# Reshaping a minibinder's interface with a cupin domain protein

The target was an archaeal cupin domain protein: MKGYSIDLENETKKNTDFRRVLYTGKNSQLVLMCLRPGEEIGMETHPDRDQFFRFDAGEGKVIIDGIGHPVKDGHGVIVPAGAKHNVVNTSKTADLKLYTIYSPPEHQDKVVRHTKKEAEAMPEEYDGKPTE

The starting design was a 94-residue minibinder: SEEELRKRQEKIVRRRLKGYRKLVPQLEKEIKEMMKKAGGEKKAAAEELYAQAVGYFKEVDKLLKKVKNPAARKLAFALKQALKKLIQELDALQ

Computed backbone of the complex, before any changes:
Amino acid sequence: MKGYSIDLENETKKNTDFRRVLYTGKNSQLVLMCLRPGEEIGMETHPDRDQFFRFDAGEGKVIIDGIGHPVKDGHGVIVPAGAKHNVVNTSKTADLKLYTIYSPPEHQDKVVRHTKKEAEAMPEEYDGKPTE
Amino acid sequence: SEEELRKRQEKIVRRRLKGYRKLVPQLEKEIKEMMKKAGGEKKAAAEELYAQAVGYFKEVDKLLKKVKNPAARKLAFALKQALKKLIQELDALQ
Repeated sequence: MKGYSIDLENETKKNTDFRRVLYTGKNSQLVLMCLRPGEEIGMETHPDRDQFFRFDAGEGKVIIDGIGHPVKDGHGVIVPAGAKHNVVNTSKTADLKLYTIYSPPEHQDKVVRHTKKEAEAMPEEYDGKPTE
Repeated sequence: SEEELRKRQEKIVRRRLKGYRKLVPQLEKEIKEMMKKAGGEKKAAAEELYAQAVGYFKEVDKLLKKVKNPAARKLAFALKQALKKLIQELDALQ
């Protein structure tokens, strides 16, 4: 297997897509996200996966089981499986740039959603097909 | 191979069902705690819990349609029935 190497901070800052799957391994999946001012991912609970978040630009909040965690450039957050969570861009003017790692994979490989509306219109879930 | 892919997909579905086996009792506990609240706090909490229960029901129903294993199908059906009861209890408050 070839693996995957990327200038992750730079690509995270450049990304304008709501969701962009970069690499899907057997046990983890790397995804870029961008939330527009005031946008949020939405309240979710993942029954069977942990989710790591790393923020590389902007300001926001991650809410885990009702507990708010302010985030900005350089912050990392772990949401364990079974926790209710949301990610909120608290800026009125700037995008929130982040990447996330699902353990195990959540989304189909190669999925790109330019906007949150597009993501909501085209639901999908991991189908057992890794990148390689 | 196609067989390996089918086995992987079945494992994914069964893993998610086991996750809901933990989440549904937690939701039931939250509903019991909500029942102790008064007035506007109770109404707001009930709406939020109703949305969660409906969301879990839809996901478990989707998983039931995919899963082949008989024990996992039995689990999915039991989870659906528990969620249906919770939805009915929450609906009765409104």

All structures and effects on binding described here were computed, not measured.

## The first two helices and the target's loops

The first step was L5H/L23Q/E30K, all on the binder's first helix. Leu5 rested against the target's Gly128 and Lys129, Leu23 against its Thr45, Pro47 and Gly82, and Glu30 formed a salt bridge with its Lys84. The prediction flagged a steep drop in affinity, and the starting design remained the parent sequence. The variant had no reliable bound structure. It may have suffered from losing two hydrophobic side chains, from placing a positive charge beside Lys84, or both.

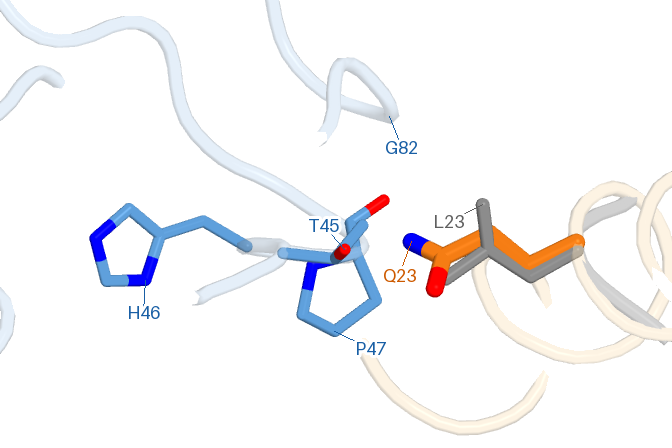
L23Q overlaid on the parent pose, with the old side chain in gray, the new one in orange, and target Thr45, His46, Pro47 and Gly82 in blue. In every panel, a dashed line is a polar contact in that particular model; the text follows the consensus of the predictions, so the two can differ.

Y20I/Q52W changed Tyr20, which lay against target Pro47, and second-helix Gln52, which lay against target Lys84. With these substitutions applied, binding was expected to fall sharply. The binder could not be placed with confidence. Isoleucine may have been a poor replacement for an aromatic ring against proline, or tryptophan too bulky beside Lys84.

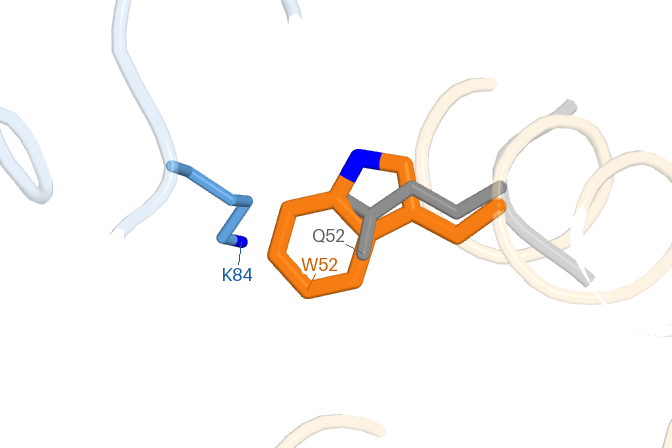
Q52W overlaid on the parent pose beside target Lys84.

Next came R16K/Q52V. Arg16 packed against target Asp48 and formed salt bridges with it and Glu125, though close to the target's positive Arg49; Gln52 touched target Lys84. Honestly, this mutant looked like an improvement in the prediction, and it became the parent sequence. Lys16 kept the Glu125 bridge, stayed near Arg49 and traded Asp48 for packing against Pro47, while Val52 met Lys84. Elsewhere, binder Tyr56 gained contact with target Thr45, and binder Arg15 lost a hydrogen bond to the Asp48 backbone. Valine may suit the hydrocarbon stretch of Lys84, but neither substitution was tested alone.

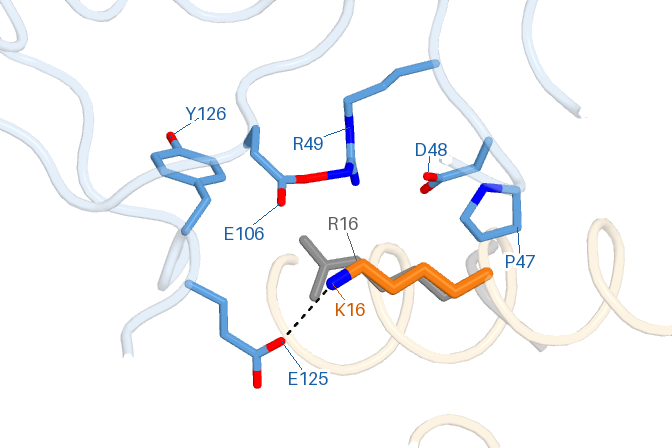
R16K among target Pro47, Asp48, Arg49 and Glu125.

K16Y/Y20G replaced two residues lying against target Pro47, with Lys16 also bridging to target Glu125. As for binding, the pair was predicted to hurt it badly. No dependable pose emerged. Tyrosine cannot supply a salt bridge, and glycine offers little packing surface while tending to loosen helices, so either could have contributed.

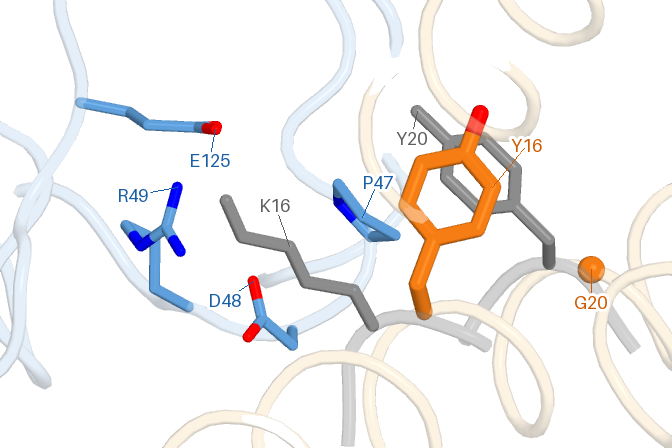
K16Y/Y20G overlaid on the parent pose near target Pro47, Asp48, Arg49 and Glu125.

Y20W/Y56W enlarged two rings: first-helix Tyr20 on target Pro47 and second-helix Tyr56 on target Thr45. Predicted affinity went up, and both substitutions were carried forward. Trp20 covered Thr45 as well as Pro47, while Trp56 kept its Thr45 packing, added a hydrogen bond to it and reached target Lys84. The broader rings probably covered these loops more fully, with tryptophan's ring NH also offering a hydrogen-bond donor.

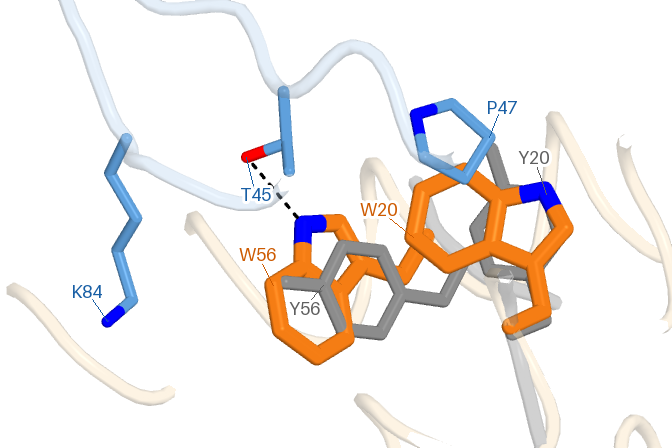
Y20W/Y56W with target Thr45, Pro47 and Lys84.

## Around the target's Asp48 and Glu125

In Q9M/R15E/V52E, the outgoing Gln9 hydrogen-bonded to the backbone of target Asp127, while Arg15 and Val52 leaned on the target's Asp48 and Lys84, respectively. Applying the trio sent computed binding far down. The contacts were too uncertain to read, but methionine lacks glutamine's hydrogen-bonding amide, and Glu15 could have repelled Asp48.

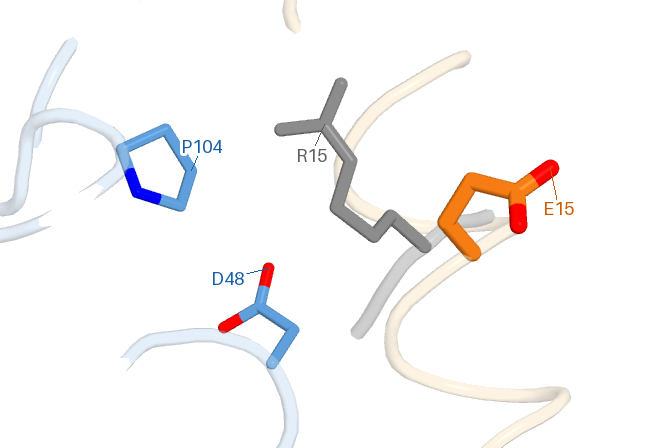
R15E overlaid on the parent pose near target Asp48 and Pro104.

R15Y/K16R altered Arg15, against target Asp48, and Lys16, which engaged target Pro47 and Glu125. Frankly, the modelled mutant looked like a long stride backward. Tyr15 only grazed Asp48, whereas Arg16 recovered its original salt bridge to that residue and kept the one to Glu125. A positive side chain at position 15 may matter more than an extra bridge from position 16, although the two effects were not separated.

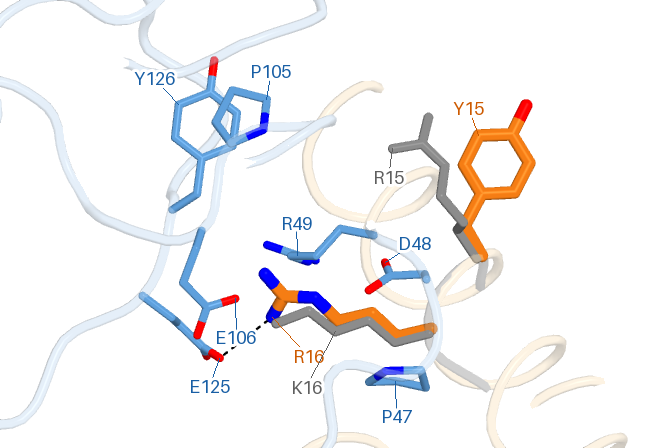
R15Y/K16R among target Pro47, Asp48, Arg49 and Glu125.

Consider W20V/K66L. Trp20 covered target Thr45 and Pro47, and second-helix Lys66 formed a salt bridge with target Glu125. The substitutions severely hurt predicted binding and left no trustworthy pose. Valine was probably too small to stand in for tryptophan, and leucine had no charge to offer the glutamate.

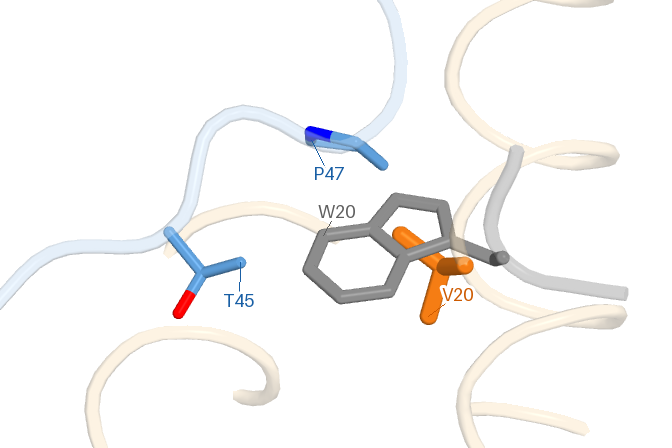
W20V beside target Thr45 and Pro47.

## Packing along the two helices

I12W/K16N/V52W changed Ile12 on target Tyr126, Lys16 at target Pro47 and Glu125, and Val52 on target Lys84. The affinity prediction came back sharply lower, with the binder's position unresolved. Two added tryptophans may have crowded the interface, and the short, neutral Asn16 could not have kept a salt bridge.

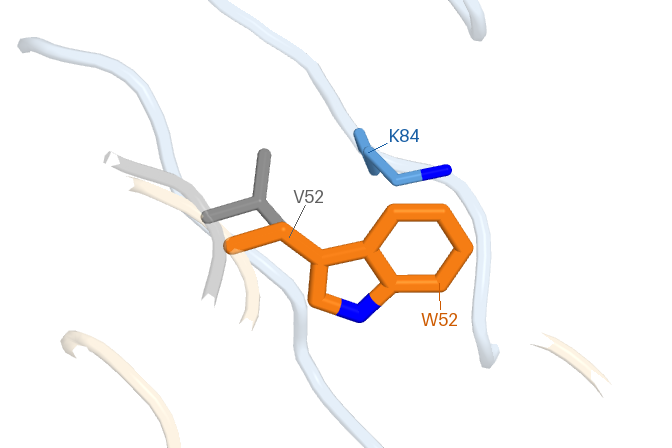
V52W overlaid on the parent pose next to target Lys84.

The next step was L23Q/W56Y/K66H. Leu23 sat against target Pro47 and Gly82, Trp56 against target Thr45 and Lys84, and Lys66 paired with target Glu125. With all three replaced, binding was expected to weaken greatly. No convincing complex was found, but a polar group at a packing site, a smaller ring and a mostly neutral histidine were all plausible costs.

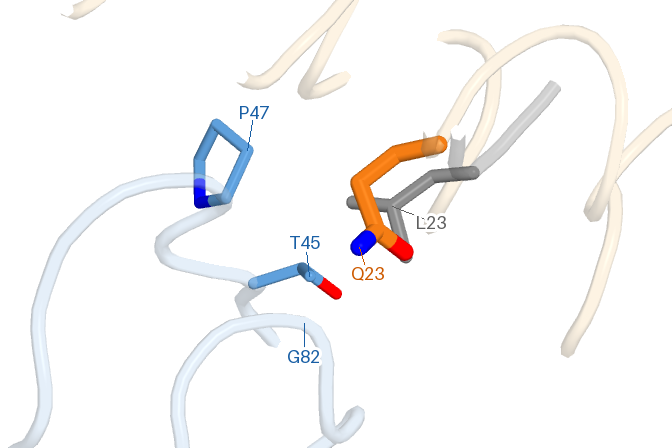
L23Q near target Thr45, Pro47 and Gly82.

L5E/G19Y/K66D involved Leu5 on target Gly128 and Lys129, Gly19 just brushing target Pro47, and the bridge from Lys66 to target Glu125. In truth, the mutant looked like a major predicted setback, and its placement was uncertain. Asp66 would probably have repelled Glu125, and there may have been no room for tyrosine at position 19.

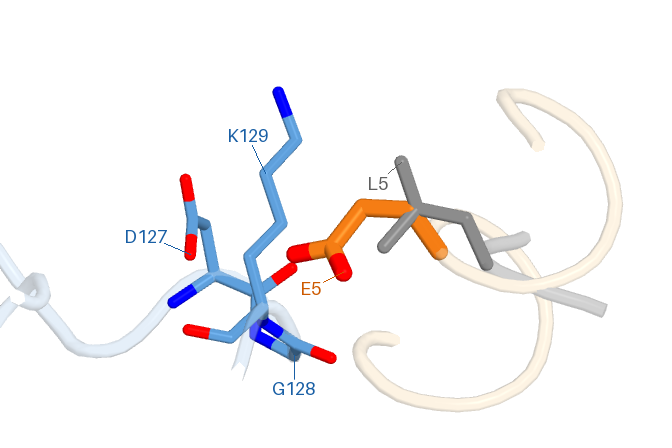
L5E overlaid on the parent pose near target Asp127, Gly128 and Lys129.

Let's turn to V52Y/W56F. Both original residues touched target Lys84, and Trp56 also packed against and hydrogen-bonded to target Thr45. The change did heavy damage to modelled binding. Without a reliable pose the cause was unclear, though phenylalanine's side chain cannot make that hydrogen bond. As in the variants with tryptophan at position 52, a large ring there may have fitted poorly.

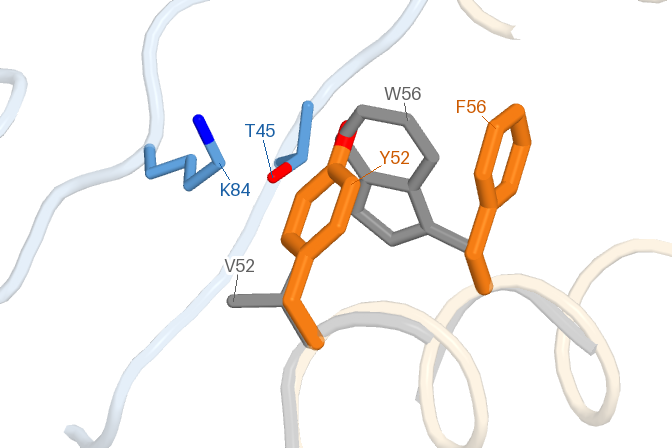
V52Y/W56F overlaid on the parent pose with target Thr45 and Lys84.

L5M/I12G changed the early part of the first helix, where Leu5 met target Gly128 and Lys129 and Ile12 met target Tyr126. Computed affinity was flagged as far lower, and no bound arrangement was credible. Methionine is a fairly mild replacement for leucine, so the likelier culprit was Gly12, which could have cost both packing and helix stability.

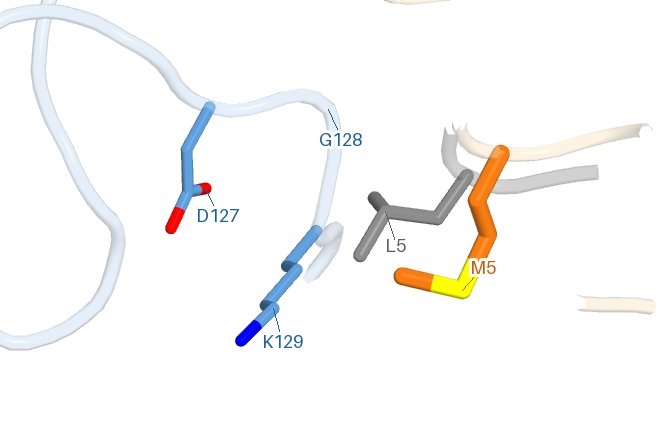
L5M overlaid on the parent pose beside target Asp127, Gly128 and Lys129.

## The target's Glu125 and the Thr45 loop

In E47K/K62R/K80M, only second-helix Lys62 had even a glancing contact, with target Glu125. The binder's Glu47 on the same helix and Lys80 on the third made no lasting contact. With these substitutions applied, predicted binding rose, and the variant became the parent sequence. Arg62 formed a salt bridge with Glu125, while binder Arg15 regained its hydrogen bond to the target's Asp48 backbone and its packing against Pro104. Arginine's longer reach was a likely contributor. Lys47 and Met80 still had no steady partner on the target, though indirect effects remained possible.

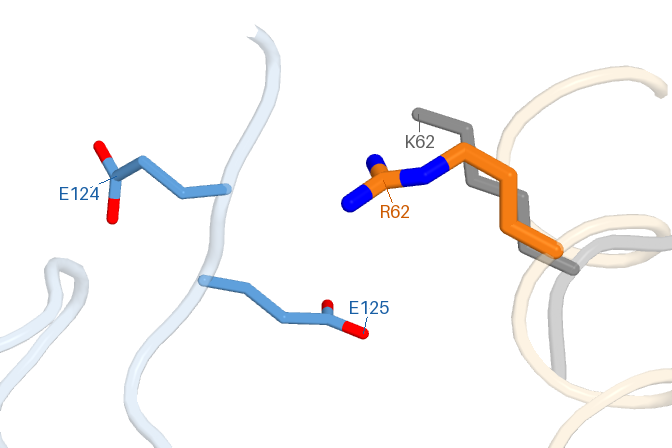
K62R with target Glu124 and Glu125.

R15M/L23V/K66H followed. Arg15 held target Asp48 through packing, a salt bridge and the backbone hydrogen bond, and also touched target Pro104. Leu23 met target Pro47 and Gly82, and Lys66 bridged to target Glu125. Honestly, this mutant's predicted binding looked much worse. Met15 and His66 only skimmed their acidic neighbours, Val23 retained just Gly82, and binder Lys16 shifted from Pro47 to Asp48. Lost charge pairing and reduced packing probably shared the blame.

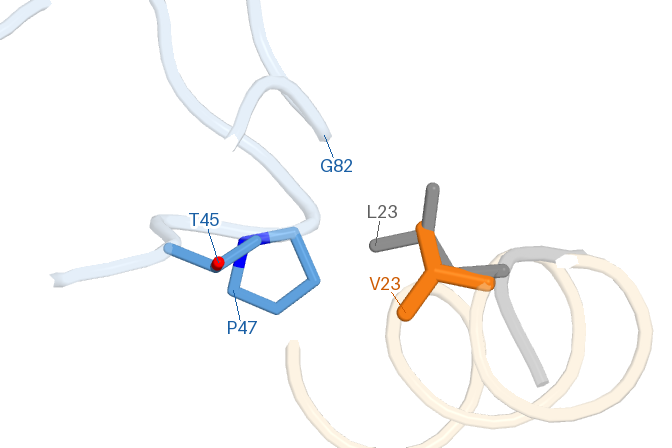
L23V near target Thr45, Pro47 and Gly82.

Now take W20F/V52Q, which replaced Trp20 on target Thr45 and Pro47, and Val52 on target Lys84. It was predicted to hurt binding greatly. Phe20 kept only Pro47, and Gln52 scarcely reached Thr45 or Lys84. Elsewhere on the binder, Glu30 lost its bridge to Lys84, Trp56 lost its hydrogen bond to Thr45, Lys16 moved from Pro47 to Asp48, and Glu59 approached the target's like-charged Glu125. These scattered changes suggested that the original pair helped seat both helices.

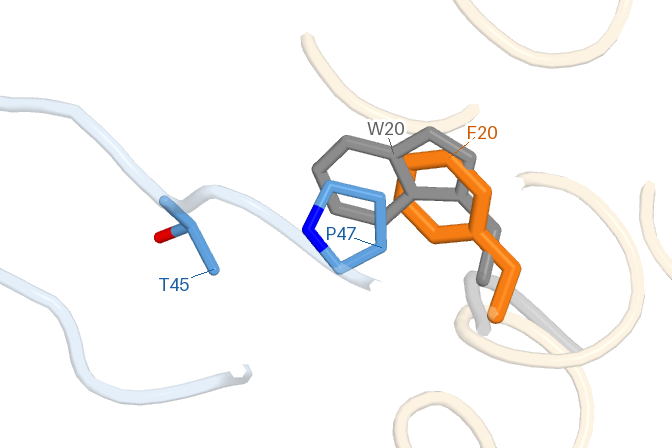
W20F beside target Thr45 and Pro47.

W20Y/R62K restored two starting residues in place of Trp20, on target Thr45 and Pro47, and Arg62, bridged to target Glu125. Predicted affinity went down, and the parent sequence was kept. Tyr20 touched only Pro47, and Lys62 made no steady contact. Binder Arg15 lost its hydrogen bond to the Asp48 backbone and its Pro104 packing, while binder Trp56 lost Lys84. Even with ring and charge preserved, the smaller side chains apparently lacked the reach.

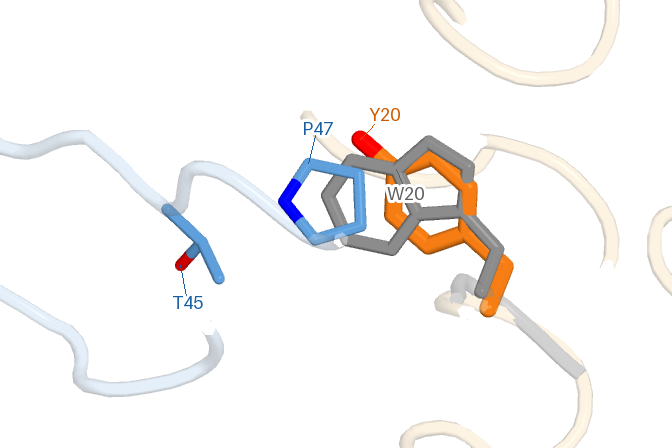
W20Y beside target Thr45 and Pro47.

## The interface as a whole

The best design carried R16K/Y20W/E47K/Q52V/Y56W/K62R/K80M. It had a confidently modelled interface and was predicted to bind far better than the starting design.

Its sequence was: SEEELRKRQEKIVRRKLKGWRKLVPQLEKEIKEMMKKAGGEKKAAAKELYAVAVGWFKEVDRLLKKVKNPAARKLAFALMQALKKLIQELDALQ

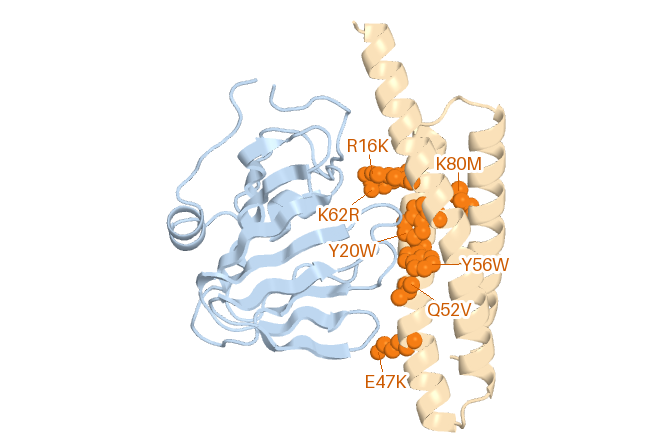
The final complex, with the target in pale blue, the binder in pale orange and side chains that differ from the start as orange spheres.

The predictions favored broad aromatic cover over the target's Thr45, Pro47 and Lys84, supplied by tryptophans at binder positions 20 and 56. Beside them, they favored a compact valine at 52 and a leucine at 23, with binder Glu30 pairing with Lys84. For the target's acidic residues, they favored long, positive side chains: Arg15 at Asp48, and Lys16, Arg62 and Lys66 around Glu125. Along the target's Tyr126 to Lys129 stretch, the best design kept packing from Leu5 and Ile12, plus hydrogen bonds from Arg8 and Gln9 to the target backbone.

Because substitutions always came in groups, these preferences for single positions are inferences. On that evidence, the predictions favored avoiding smaller side chains at 20 and 56, bulky rings at 52, polar replacements for the leucines at 5 and 23, glycine at packing sites, and neutral or acidic residues in place of the positive ones facing Asp48 and Glu125.